Side-chain substitutions in a minibinder against an SRPBCC family protein

The target was an SRPBCC family protein from Gammaproteobacteria. Its binding site was largely helical, with contributions from strands and loops, and combined a hydrophobic surface with polar and charged side chains.

Target sequence: MHKIVVSTVANVSMEQAWARLSDLSQAHQYVPDLTGTEITTENKQGVGASRYVYSNRAPLIETVTEWHEGQGFKLKLHNDQDDTVPPLFTRATFEYALQAEGEQQTRLTNTFEFEMKWGAFGNLLIKLAKPQVRALQEQIVAGQRLYYETGNKAPRDDVVALLKAGAVDGH

Starting binder, with 68 residues and two helices: MTDEELLEQRREDFRRFIRTLDDLAEIIRNSGASDEEKKFLIDATEIFKKYFKELNEAQDKFLSGENQ

All structures and outcomes here came from computational prediction, so real binding may differ. Each variant was compared with the parent sequence, the best design up to that point. Substitutions were always in the binder, and the residues named as their contact partners belong to the target.

The first variant combined Leu6→Ala, Glu54→Lys, Gln59→Trp and Ser64→Pro. Glu54 had formed a salt bridge with target Arg57, while Leu6 had grazed Val160 and Lys164, Gln59 the helix around Leu136, and Ser64 Arg156. The variant ranked far lower. It could not be placed reliably on the target, so charge repulsion from Lys54 and helix disruption by proline were only possible explanations.

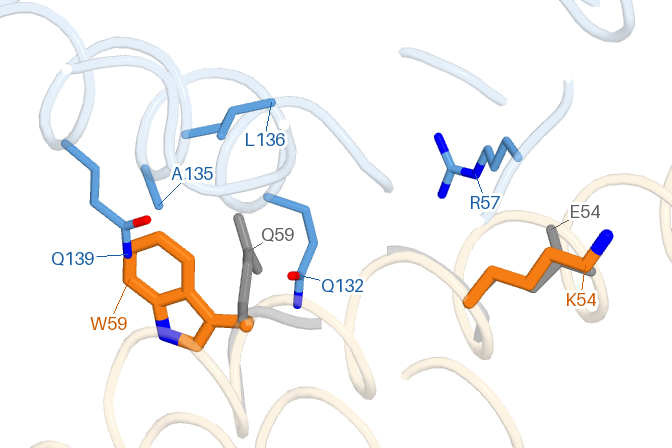
Gln59→Trp and Glu54→Lys laid onto the parent's pose near target Arg57, Leu136 and Gln139, with old side chains gray, new ones orange and target residues blue. Each close-up shows one of several predicted models, with close polar atoms joined by dashes; some don't hold up in repeat predictions, and the text doesn't count them.

Phe48→Tyr and Leu55→Trp came next. Phe48 had rested among target Leu88, Met116, Leu125, Ile126 and Ala129, and Leu55 had lightly touched Asp33, Arg57, Gln132 and Leu136. The pair was predicted to be very harmful. Tyr48 hydrogen-bonded to the Gly122 backbone, and Trp55 lay against Gln132 and Leu136. Burying a hydroxyl among nonpolar groups, or accommodating a bulky indole, may have cost more than these contacts returned.

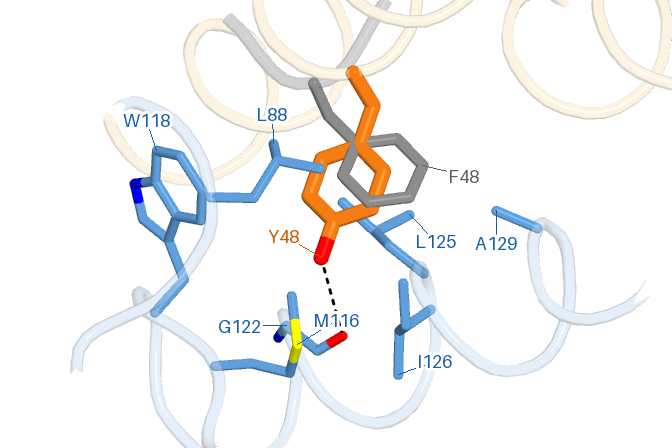
Phe48→Tyr among target Leu88, Met116, Gly122 and Leu125.

Leu6→Phe and Leu41→Met changed one residue in each helix. Leu6 had only just reached target Val160 and Lys164, whereas Leu41 had leaned on Phe121. This variant ranked higher and became the parent sequence. Phe6 settled against Val160, Leu163 and Lys164, and Met41 kept the Phe121 contact. Binder Asp3, Gln59 and Leu63 also gained contacts. The larger ring plausibly filled space that leucine had left open, although neither substitution was tested alone.

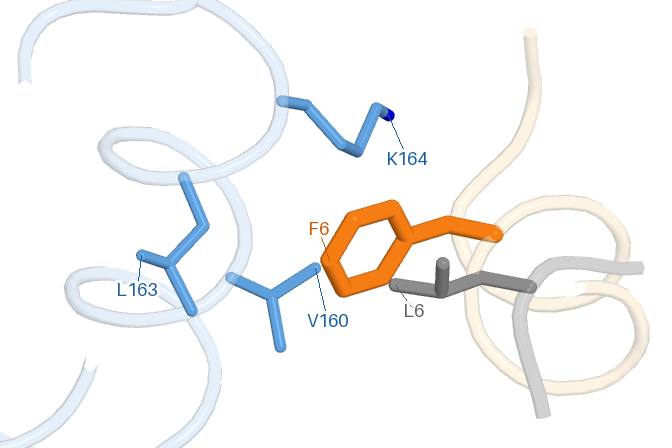
Leu6→Phe beside target Val160, Leu163 and Lys164.

Tyr51→Phe was then paired with Leu55→Gln. Tyr51 had contacted target Arg57, Pro87 and Leu88, with a backbone hydrogen bond to Arg57, and Leu55 had met Leu136. The pair was predicted to be harmless but brought no gain, so it was not kept. These contacts all persisted, suggesting that the tyrosine hydroxyl was dispensable and that glutamine's methylene groups could stand in for leucine.

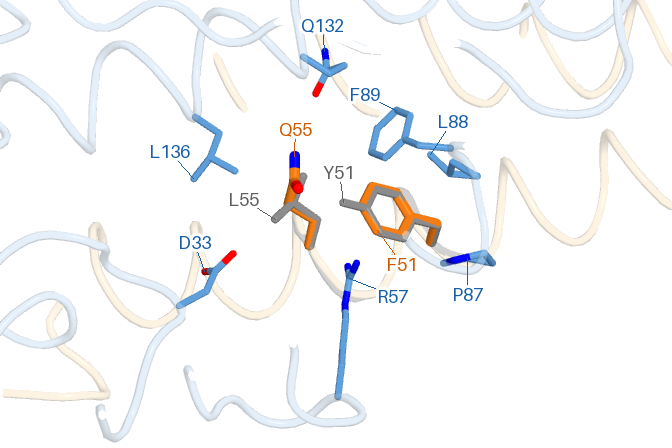
Tyr51→Phe and Leu55→Gln near target Arg57, Pro87, Leu88 and Leu136.

Another variant joined Tyr51→Phe to Ile47→Glu, replacing an isoleucine that had sat against target Pro87 and Trp118. Its rank was essentially unchanged. Glu47 retained both partners and added a salt bridge to Lys117, while Phe51 lacked the backbone bond to Arg57. The cost of stripping water from a carboxylate may have offset the new attraction.

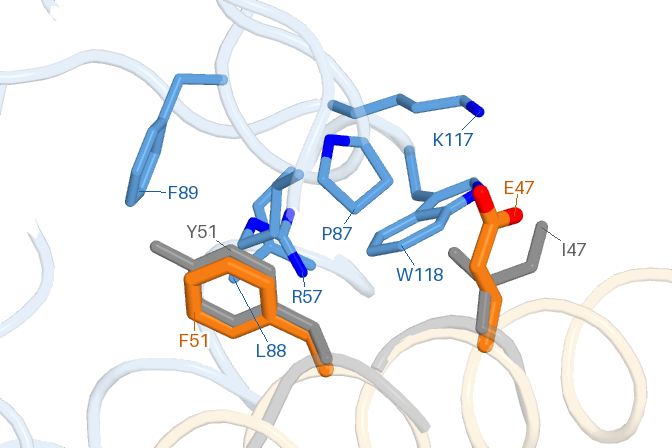
Tyr51→Phe and Ile47→Glu with target Arg57, Pro87, Lys117 and Trp118.

Asp3→Thr was tried with the reversion Met41→Leu, opposite target Phe121. Asp3 had touched Val160 and formed salt bridges with Arg156 and Lys164, close to the like-charged Asp157. The effect was computed to be neutral. Thr3 stayed on Val160 and hydrogen-bonded to Lys164, and Leu41 still met Phe121. Relief from repulsion perhaps balanced the lost salt bridges.

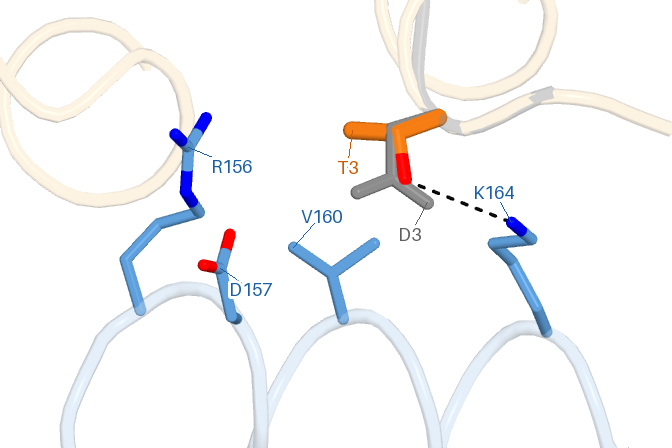
Asp3→Thr near target Arg156, Asp157, Val160 and Lys164.

Leu7→Ile, Leu24→Ala, Ile47→Tyr and Ser64→Val were introduced together. Leu24 had pressed against target Phe121 and Ile47 against Pro87 and Trp118, while the other two had brushed Arg156. The set was computed to be highly unfavorable. Ile7 and Ala24 had no stable partner, Tyr47 kept only Trp118, and binder Phe62 lost Arg156. Poorer cover of Phe121 and Pro87 was a plausible cause.

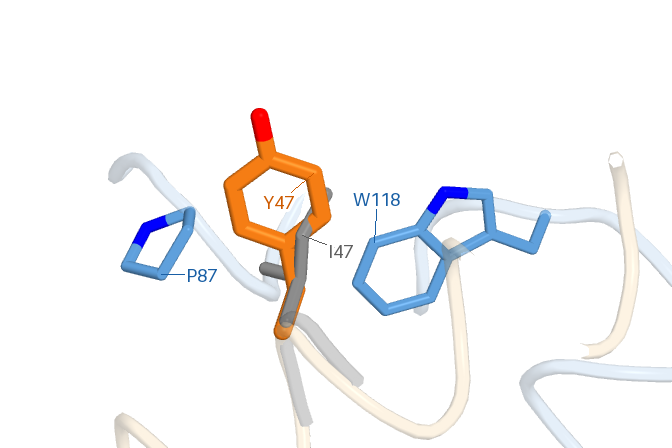
Ile47→Tyr beside target Pro87 and Trp118.

In the second helix, Ile47→Leu, Phe48→Met, Leu55→Phe and Phe62→Trp were combined. The first three sites had covered the hydrophobic surface including target Trp118, Leu125 and Leu136, and Phe62 had contacted Arg156 and Val159. The variant ranked lower. Leu47 kept its partners, Met48 lost Ala129, Phe55 added Asp33 and Arg57, and Trp62 exchanged Arg156 for Pro32. The larger rings at 55 and 62 may have fitted poorly beside these charged residues.

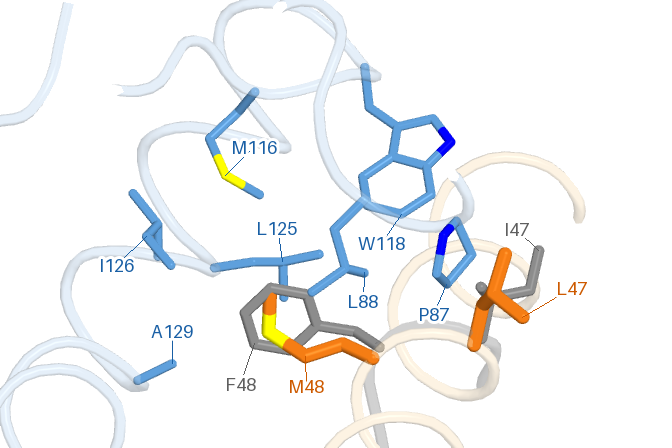
Phe48→Met and Ile47→Leu among target Pro87, Leu88, Trp118 and Leu125.

Phe48→Met reappeared with Tyr51→Leu, replacing two rings that had shared target Leu88. This variant ranked about level with the parent sequence. Met48 again lost Ala129, and Leu51 gave up Arg57 but held Pro87 and Leu88. Neither position seemed to need an aromatic ring, which pointed to the other substitutions as the source of the preceding decline.

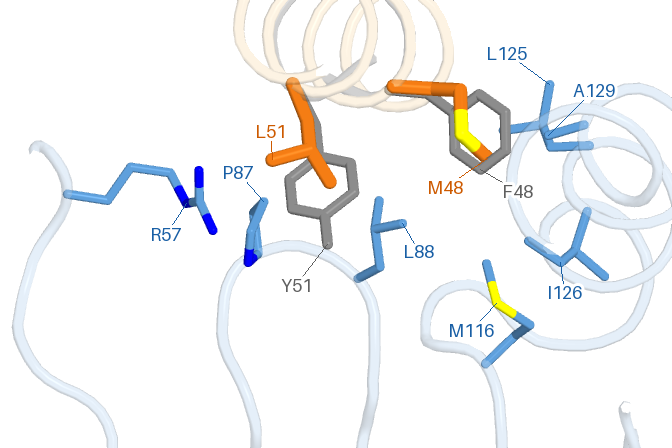
Phe48→Met and Tyr51→Leu near target Arg57, Pro87, Leu88 and Ala129.

The next variant carried Phe48→Val, Tyr51→Phe, Gln59→Ser and Phe62→Tyr. Phe48 and Tyr51 had adjoined target Leu88, Gln59 had touched Leu136, and Phe62 had met Arg156 and Val159. Together the substitutions were predicted to be harmless, without benefit. Val48 contacted Leu88, Trp118 and Leu125, and Phe51 lost Arg57. Ser59 hydrogen-bonded to Gln139, and Tyr62 to the Ala154 backbone. The new polar bonds may simply have compensated for lost packing.

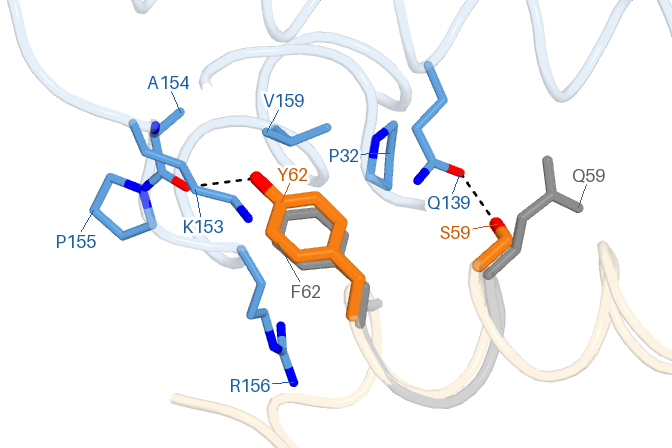
Phe62→Tyr and Gln59→Ser with target Pro32, Gln139, Ala154 and Arg156.

Leu7→Ile and Met41→Leu altered a marginal contact with target Arg156 and a closer one with Phe121. The ranking hardly moved, and both contacts remained. Restoring Leu41 had now twice cost nothing evident, hinting that Phe6 mattered more to the earlier gain.

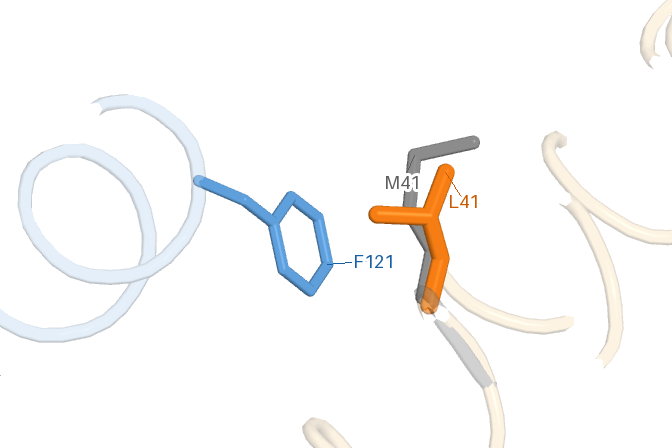
Met41→Leu beside target Phe121.

Thr2→Asn, Leu7→Asp, Leu24→Ser and Tyr51→Phe followed. Thr2 and Leu7 had skimmed target Lys164 and Arg156, respectively, Leu24 had covered Phe121, and Tyr51 had lain along Arg57, Pro87 and Leu88. The combination was predicted to be severely harmful. Ser24 lost Phe121 and only grazed Leu128, Asp7 had no lasting contact, and Phe51 kept its packing. Shortening Leu24 had again accompanied a large drop, suggesting a need for hydrophobic reach, though the new charge at 7 could also have contributed.

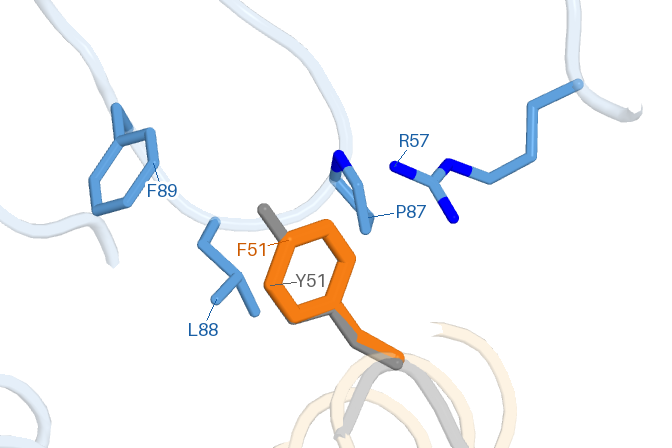
Tyr51→Phe near target Arg57, Pro87, Leu88 and Phe89.

Asp13→Glu, Met41→Gln, Phe48→Val and Glu57→Lys made up another variant. Asp13 had been at the fringe of target Gln132, Met41 on Phe121 and Phe48 in the patch around Leu125, while Glu57 had no regular partner. The result was computed to be neutral. Only Val48 changed partners among these, trading Ile126 and Ala129 for Trp118. Binder Thr45 also reached Leu125, perhaps helping to make up for the missing ring.

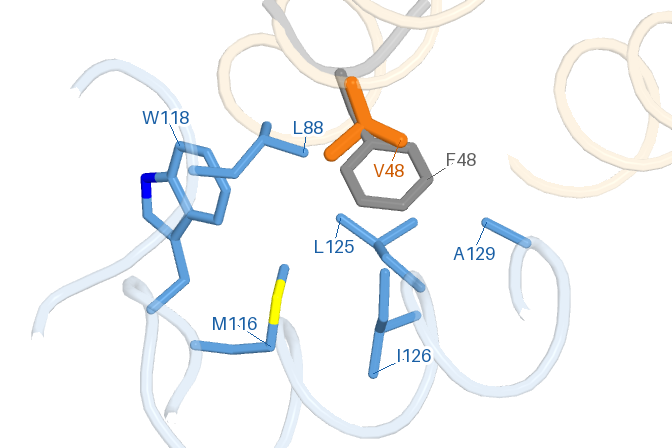
Phe48→Val among target Leu88, Trp118, Leu125, Ile126 and Ala129.

Met1→Tyr was combined with Leu24→Ile, Phe62→Ile and Leu63→Ile. The Met1 backbone had bonded to target Lys164, Leu24 had met Phe121, and Phe62 and Leu63 together had engaged Gln139, Arg156, Val159 and Val160. This variant ranked lower. Tyr1 and Ile24 kept their partners, but Ile62 lost Val159, and Ile63 lost Gln139, Val160 and the backbone bond to Arg156. Isoleucine branches close to the backbone and may have suited this end of the helix poorly.

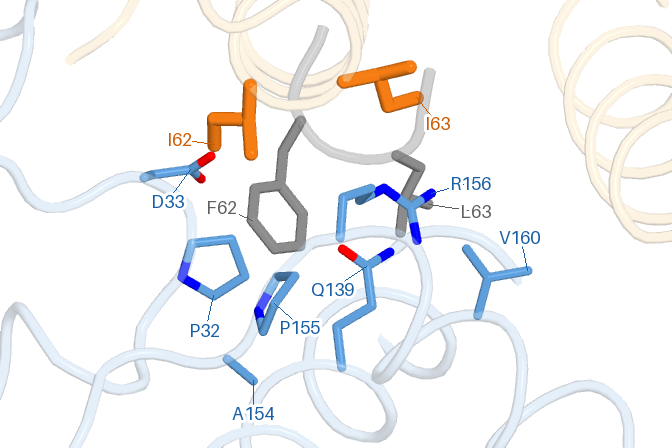
Phe62→Ile and Leu63→Ile near target Pro32, Gln139, Arg156 and Val160.

Ala44→Leu and Leu55→His replaced a methyl group nestled against target Trp118 and Phe121 and a leucine resting on Leu136. The pair was computed to be unfavorable. Leu44 contacted the same rings, while His55 left Leu136 and hydrogen-bonded to Asp33. Crowding at 44 or lost hydrophobic contact at 55 could each have been responsible.

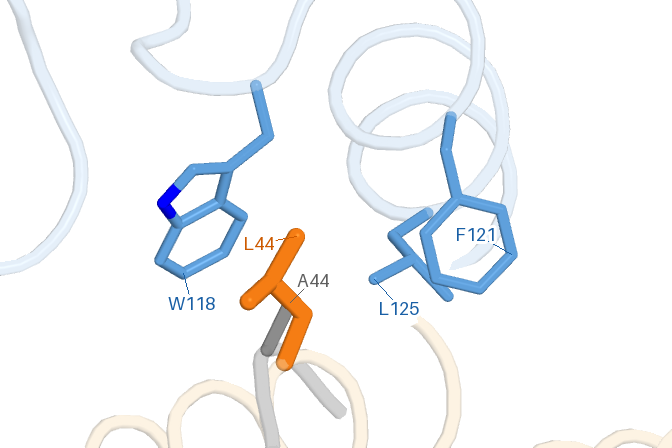
Ala44→Leu beside target Trp118, Phe121 and Leu125.

Asp13→Ser, Phe48→Val, Phe52→Met and Gln59→Ser were tried together. Asp13 had brushed target Gln132, and Gln59 had touched Leu136. Both phenylalanines had contacted Leu88 and Ala129, with Phe52 extending to Gln132 and Val133. The variant ranked higher and became the parent sequence. Ser13 hydrogen-bonded to Gln132 through both side chain and backbone, and binder Phe14 also met that residue. Val48 lay against Leu88, Trp118 and Leu125, Met52 kept Gln132 and Val133, and Ser59 bonded to Gln139. Because Val48 and Ser59 had already appeared in a neutral variant, a better fit of Ser13 and Met52 around Gln132 was a reasonable but untested explanation.

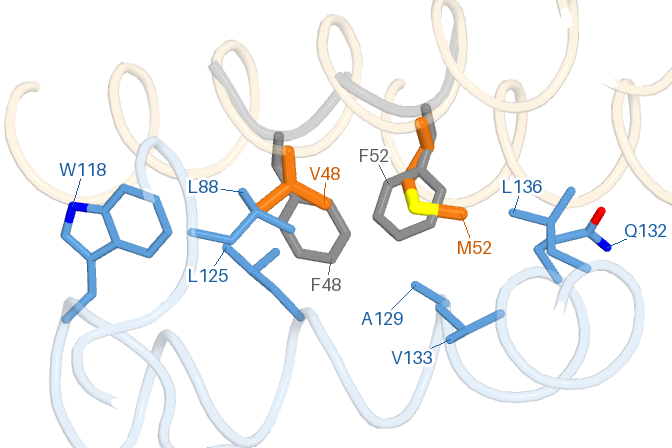
Phe48→Val and Phe52→Met among target Leu88, Trp118, Leu125, Gln132 and Val133.

That variant was the best overall and ranked far higher than the starting binder. It carried Leu6→Phe, Asp13→Ser, Leu41→Met, Phe48→Val, Phe52→Met and Gln59→Ser, and its interface was predicted with confidence.

Final sequence: MTDEEFLEQRRESFRRFIRTLDDLAEIIRNSGASDEEKKFMIDATEIVKKYMKELNEASDKFLSGENQ

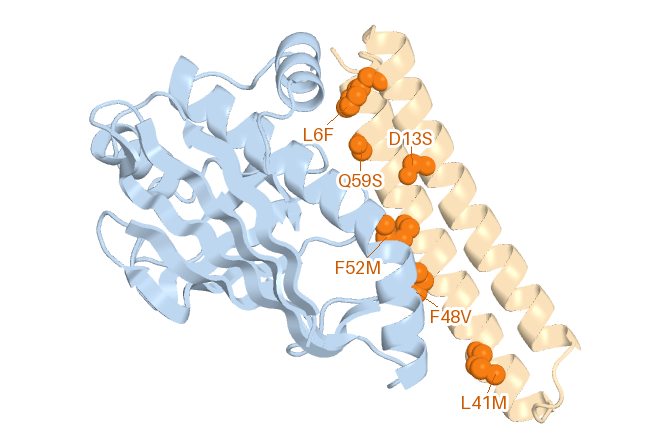
The final complex, with the target pale blue, the binder pale orange and side chains that differ from the start shown as orange spheres.

The predictions favored a hydrophobic binder face, with Leu24 reaching target Phe121, a small Ala44 against Trp118 and Phe121, and residues 47, 48 and 51 covering Pro87, Leu88 and Leu125. Binder Phe17 and Phe40 also contributed contacts but were never varied. Along the target helix from Arg156 to Lys164, the favored arrangement had phenylalanine at binder position 6, phenylalanine or tyrosine at 62, and leucine at 63. Around target Gln132 and Gln139, it had small hydrogen-bonding serines at 13 and 59 and a flexible methionine at 52, supported only as a group with Val48. Binder positions 41, 48 and 51 tolerated several side chains.

On the evidence of combined substitutions, the predictions argued against short side chains at binder position 24, rings at 55, extra bulk at 44, tyrosine at 47 or 48, tryptophan at 62 and isoleucines at 62 and 63. They also disfavored the set that put lysine opposite target Arg57 and proline within a helix. An added hydrogen bond or salt bridge was often not enough to raise the rank, so they favored polar contacts built on preserved hydrophobic packing.